# Mutations in a nanobody against a Duncaniella hydrolase

The starting design is a 122-residue nanobody that cannot be placed with confidence on its target, a YqiA/YcfP family alpha/beta fold hydrolase from Duncaniella. All structures and binding effects described here are computed, not measured.

Target sequence: MTKKMNDIVENISDTLPVMMYLHGFMSGANGAKQRQLQRKFKGRYRVIAPELDADPDSSLEVINRAIREEHPEIIIGTSLGGFMALECESGDADVVIVNPCLFPKSQLAQWVGEEHTYFCKRLDGVQTYTLTQATLDKYGRYDAVQSVRDNAPRVSALCSTADDLLGDSHVEALTGLVWDSYFKVVDDFGHQCKDAGMTHLYDLLELVIDRRRRMGGSPRTTSVNPGRDR

Starting nanobody: QVQLQESGGGLVQAGGSLRLSCAKSGRNFDINVMGWFRQAPGKEREFVAAINDEDDVPNYADSVKGRFTILRDKGMNTAYLQMNSLEPEDTAVYYCAASDMFGRSPKRYKFWGQGTQVTVSS

Residues are numbered sequentially along each chain, not by an antibody scheme. Every mutation is in the nanobody and is made on the working design, the best one so far.

## Threonine in place of Gly103

Gly103 lies in CDR3, with no reliably assigned contacts. Threonine here may render the nanobody far more potent at binding than the starting design, according to the prediction. Thr103 only grazes target Glu115 and His116, so the benefit may come from restricting a flexible loop. The mutation is kept.

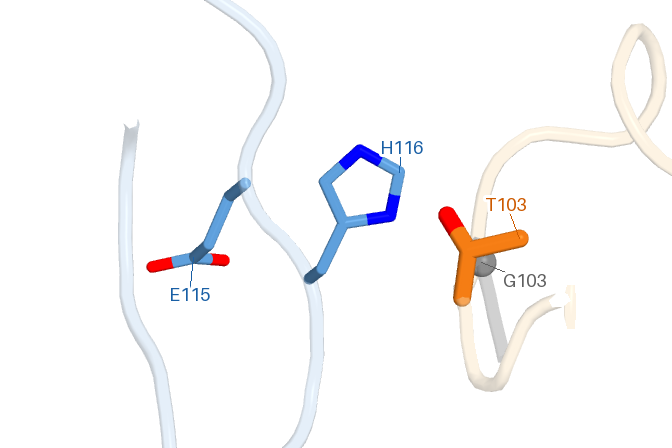
Threonine (orange) in place of Gly103 (gray), with target Glu115 and His116 (blue). These views use one predicted model apiece and draw its polar contacts as dashes; the text counts only contacts that most of the models share.

## Threonine in place of Pro58

Pro58, in CDR2, makes no lasting contact with the target. Predicted affinity increases greatly over the working design. Thr58 also stays clear, but nanobody Asn32, Glu54 and Val57 now pack against target Gln192, Ala32 and Phe119, respectively, while nanobody Asn52 stops packing against Phe119. Removing the proline probably lets CDR2 settle differently. This mutant becomes the working design.

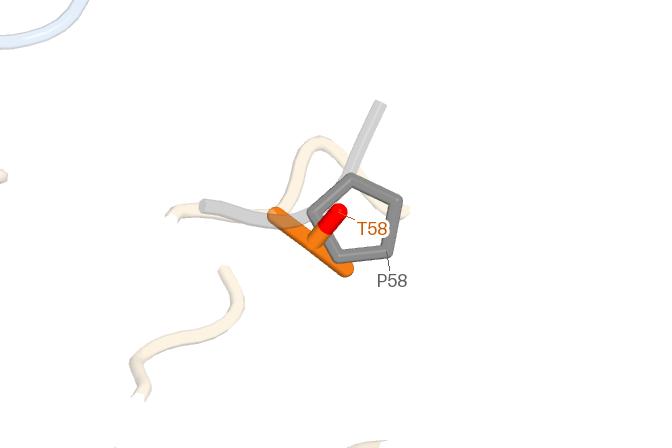
Threonine in place of Pro58, with no target residue near enough to draw.

## Leucine in place of both Val57 and Met101

Val57 in CDR2 rests against target Phe119 and Cys120, and Met101 in CDR3 against target Phe25, Trp111 and His116. The computed result is much weaker binding. Leu57 retains only Cys120, and Leu101 only Trp111. Hydrophobic character alone seems insufficient without the matching shape, though either mutation could be responsible.

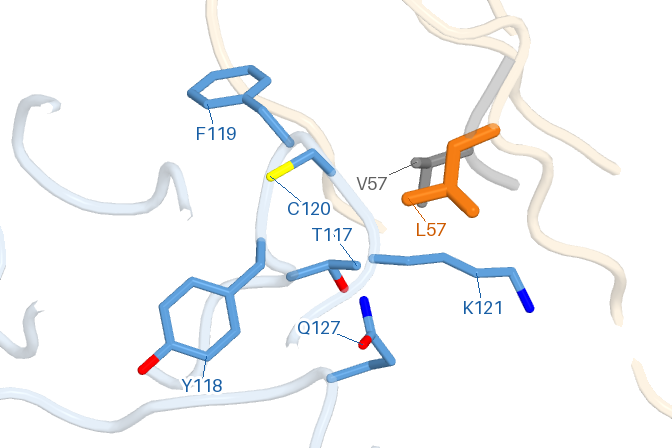
Leucine in place of Val57, with target residues including Phe119 and Cys120.

## Asparagine in place of Asp100

Asp100, in CDR3, just brushes target Phe119 and Leu165. The modelled mutant looks like neither a better nor a worse binder than the working design, and is not kept. Asn100 makes the same faint contacts, suggesting that the charge matters little here.

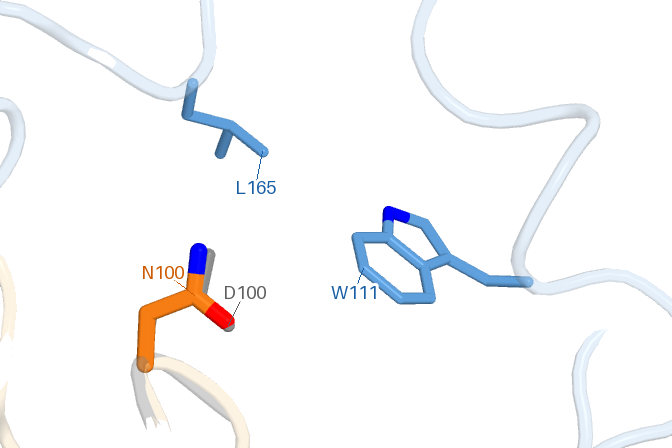
Asparagine in place of Asp100, with target Trp111 and Leu165.

## Glycine in place of Phe102

Phe102, in CDR3, shares a backbone-to-backbone hydrogen bond with target Thr117 and lies against Thr117 and Phe119. Glycine is predicted to make the nanobody far less potent at binding. The backbone bond survives, but the packing disappears, as does a hydrogen bond from nanobody Arg108 to target Gln110. A side chain here probably helps hold CDR3 in position.

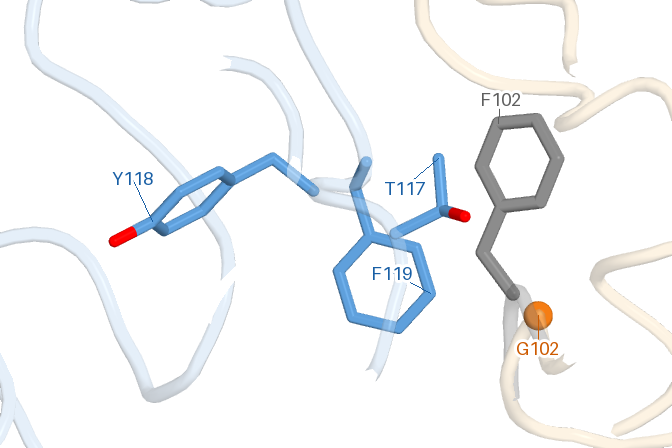
Glycine in place of Phe102, with target Thr117, Tyr118 and Phe119.

## Serine in place of Asp55

Asp55, in CDR2, forms a salt bridge with Arg35 on a target helix. Predicted affinity decreases relative to the working design. Ser55 touches target Cys120 instead, which apparently cannot make up for the lost charge pair.

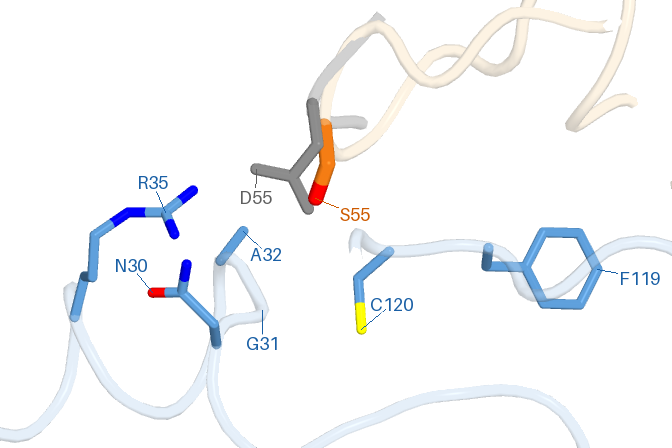
Serine in place of Asp55, with target residues including Arg35 and Cys120.

## Glycine in place of Phe29, tyrosine in place of Asp30

In CDR1, Phe29 nestles against target Ala162, Asp188, Phe189 and Gly190, while Asp30 sits near the like charge of target Asp164. Weaker binding is computed for the pair. Tyr30 packs against target Asp164 and Leu165, but Gly29 hardly reaches the target, and nanobody Asn32 loses its hydrogen bond to target Lys194. Losing the aromatic anchor plausibly outweighs any relief of repulsion, although the mutations are not tested separately.

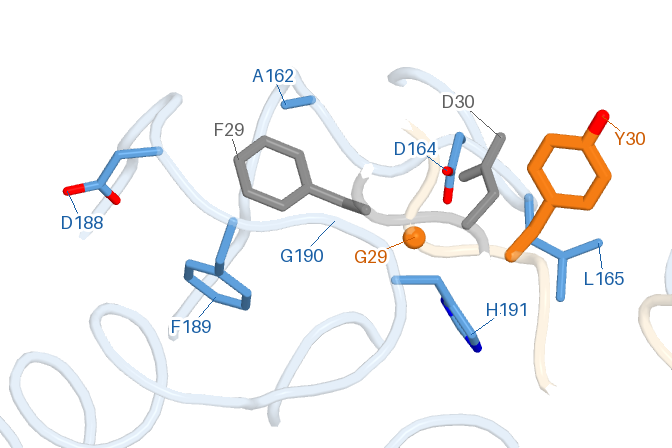
Glycine in place of Phe29 and tyrosine in place of Asp30, with target residues including Asp164 and Phe189.

## Asparagine in place of Asp53, lysine in place of Arg108

Asp53 in CDR2 forms a salt bridge with target Lys194. Arg108 in CDR3 forms one with target Glu114 and hydrogen-bonds to the backbone and side chain of target Gln110. In the model, this mutant looks like a worse binder than the working design. Both salt bridges vanish, although Lys108 still touches Glu114 and keeps the backbone bond. The lost charge pairing is a likely cause, with each mutation's share unknown.

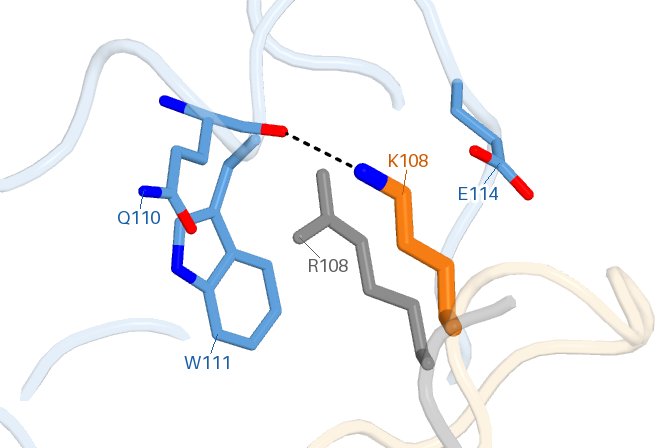
Lysine in place of Arg108, with target Gln110, Trp111 and Glu114.

## Tryptophan in place of Asn32, leucine in place of Asn52

Asn32 in CDR1 touches target Gln192 and hydrogen-bonds to Lys194, while Asn52 in CDR2 hydrogen-bonds to the backbone of target Phe119. The pair is expected to render the nanobody far less potent at binding. Both new side chains meet Phe119, and Trp32 also meets Gln192, but neither hydrogen bond remains. Nonpolar bulk seems a poor substitute for these small polar contacts.

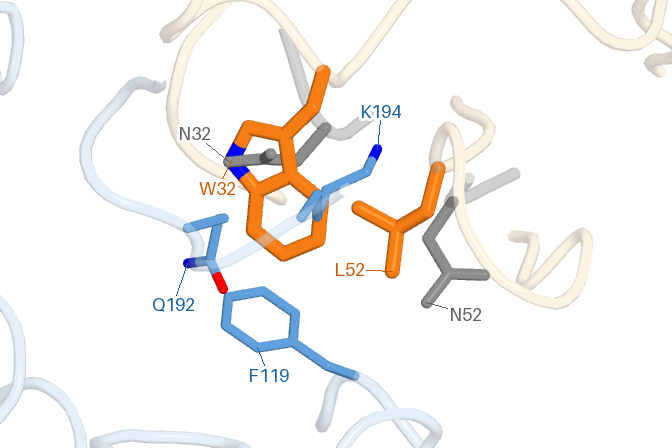
Tryptophan in place of Asn32 and leucine in place of Asn52, with target Phe119, Gln192 and Lys194.

## Phenylalanine in place of Asp55

Asp55 pairs with target Arg35 in the working design. Computed affinity decreases with the mutation. The ring lies against target Gly31, Ala32 and Cys120 but cannot form the salt bridge. Since small and large neutral residues both fall short, the negative charge is probably what counts.

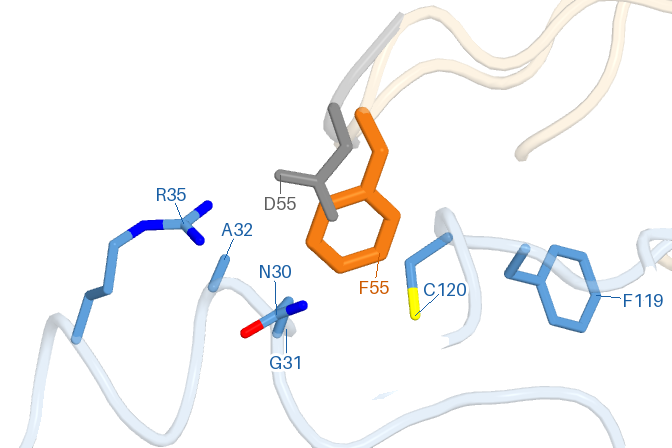
Phenylalanine in place of Asp55, with target residues including Gly31, Ala32, Arg35 and Cys120.

## Isoleucine in place of Glu54, lysine in place of Arg108

Glu54, in CDR2, touches target Ala32 and Lys194 and forms a salt bridge with target Lys33. Arg108 engages target Gln110 and Glu114. Computed binding is essentially unaltered, and the working design stands. Ile54 shifts to target Phe119 and Gln192, and this time Lys108 keeps the Glu114 salt bridge. New hydrogen bonds from nanobody Asp30 and Asp55 to the target backbone may help offset the lost contacts.

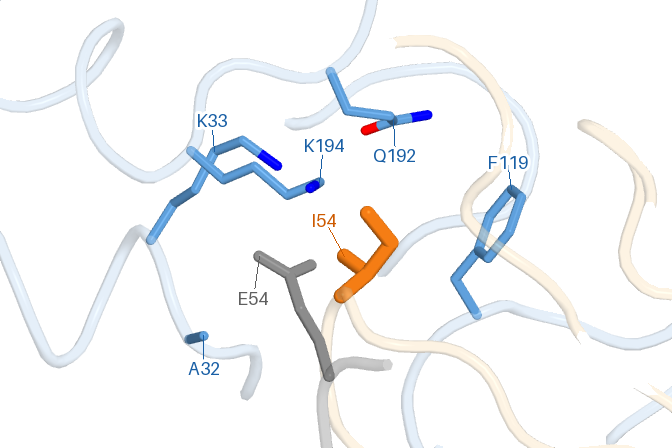
Isoleucine in place of Glu54, with target residues including Lys33, Phe119 and Gln192.

## Proline in place of Phe102

Phe102 meets target Thr117 through both backbone and side chain, and also contacts target Phe119. The modelled mutant looks like a far worse binder than the working design. Pro102 retains only Phe119, and nanobody Asn59 also loses its hydrogen bond to Thr117. Proline lacks an amide hydrogen and constrains the chain, which probably breaks the backbone pairing.

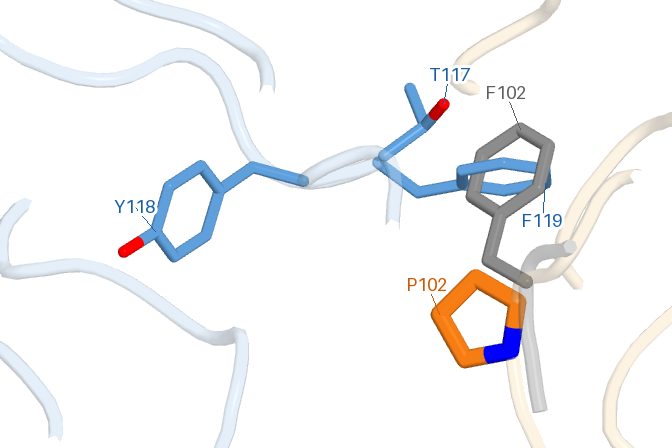
Proline in place of Phe102, with target Thr117, Tyr118 and Phe119.

## Serine in place of Asp100, leucine in place of Phe102

Asp100 skims target Phe119 and Leu165, while Phe102 lies against target Thr117 and Phe119. The pair is predicted to leave the nanobody about equally potent at binding, and is not adopted. Ser100 makes little contact. Leu102 gives up Phe119 but preserves both the backbone bond and the packing with Thr117, suggesting that these matter more than an aromatic ring.

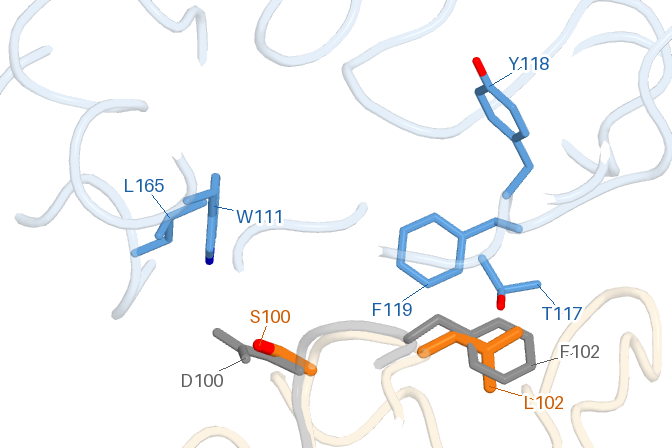
Serine in place of Asp100 and leucine in place of Phe102, with target residues including Thr117 and Phe119.

## Tyrosine in place of Glu54

Glu54 contacts target Ala32, Lys33 and Lys194. Predicted affinity decreases sharply relative to the working design. Tyr54 trades these partners for target Phe119. The isoleucine mutant loses them too without an overall penalty, so lost contacts alone do not explain the drop. The large ring may be hard to accommodate.

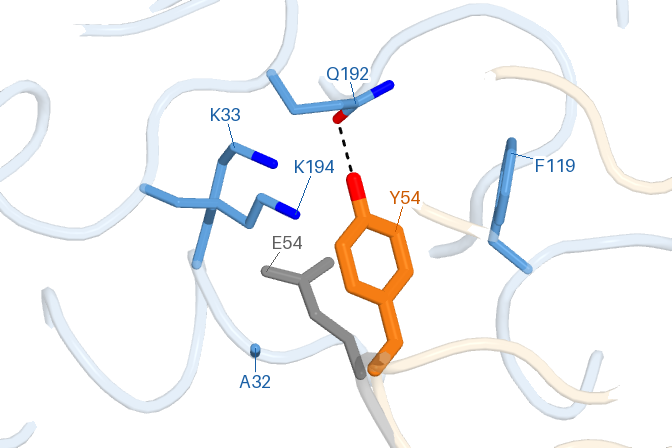
Tyrosine in place of Glu54, with target residues including Ala32, Lys33 and Phe119.

## Tyrosine in place of Asn52, leucine in place of Asp53

Asn52 hydrogen-bonds to the backbone of target Phe119, and Asp53 pairs with target Lys194. The computation gives weaker binding. Tyr52 lies against Phe119 without the hydrogen bond, Leu53 finds no stable partner, and nanobody Glu54 loses its salt bridge to target Lys33. This stretch of CDR2 appears to suit short polar side chains.

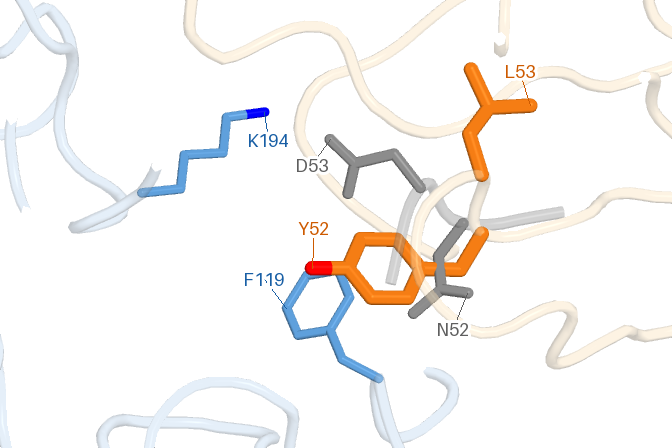
Tyrosine in place of Asn52 and leucine in place of Asp53, with target Phe119 and Lys194.

## Phenylalanine in place of Asp100, isoleucine in place of Phe102

Asp100 makes only glancing contact with target Phe119 and Leu165, while Phe102 engages target Thr117 and Phe119. In the prediction, this mutant looks like a better binder than the working design. Phe100 packs against target Trp111, Phe119, Leu165, His191 and Gln192, and Ile102 preserves both Thr117 interactions. Nanobody Met101 and Thr103 gain packing on target Met26 and His116, respectively, although nanobody Glu54 loses its salt bridge. The new ring plausibly fills a largely hydrophobic space that smaller residues leave empty, but neither mutation is tested alone. Both are kept.

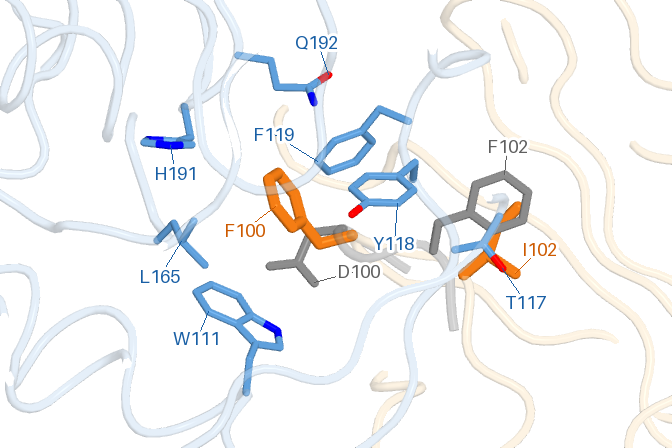
Phenylalanine in place of Asp100 and isoleucine in place of Phe102, with target residues including Trp111, Thr117, Phe119 and Leu165.

## The design with Thr58, Phe100, Ile102 and Thr103

The best design overall carries these four mutations. It has a confidently modelled interface and is predicted to bind far better than the starting nanobody.

Final sequence: QVQLQESGGGLVQAGGSLRLSCAKSGRNFDINVMGWFRQAPGKEREFVAAINDEDDVTNYADSVKGRFTILRDKGMNTAYLQMNSLEPEDTAVYYCAASFMITRSPKRYKFWGQGTQVTVSS

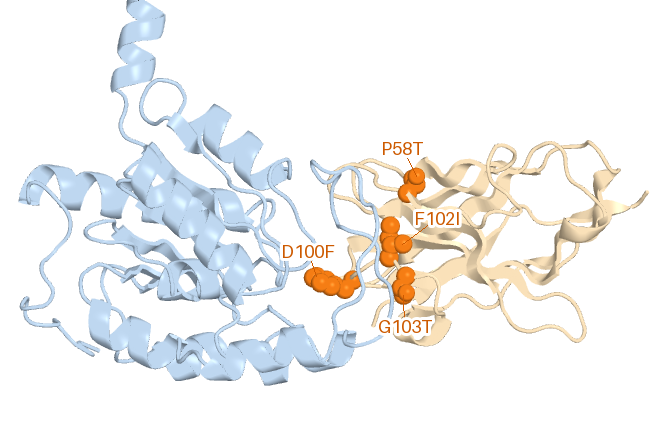
The final complex, with the target pale blue, the nanobody pale orange and the mutated side chains as orange spheres.

## What this target wants from a binder

The predictions favor a hydrophobic CDR3 centre, with Phe100 and Met101 against the surface around target Trp111 and Phe119. Position 102 suits phenylalanine, leucine or isoleucine, each of which packs against target Thr117 while bonding to its backbone. In CDR1, Phe29 supplies another anchor near target Phe189. Threonine is strongly favored over Pro58 and Gly103, probably through loop shape.

Around this centre, the predictions favor matched polar groups. Nanobody Asp53 and Asp55 pair with target Lys194 and Arg35, while nanobody Asn32, Asn52, Asn59 and Arg108 hydrogen-bond to target Lys194, Phe119, Thr117 and Gln110, respectively.

They disfavor glycine or proline at nanobody position 102, tyrosine at 54 and loss of the charge at 55. On the evidence of double mutants only, they also disfavor bulky replacements at 32, 52 and 53, asparagine at 53 with lysine at 108, glycine at 29 with tyrosine at 30, and leucine at both 57 and 101.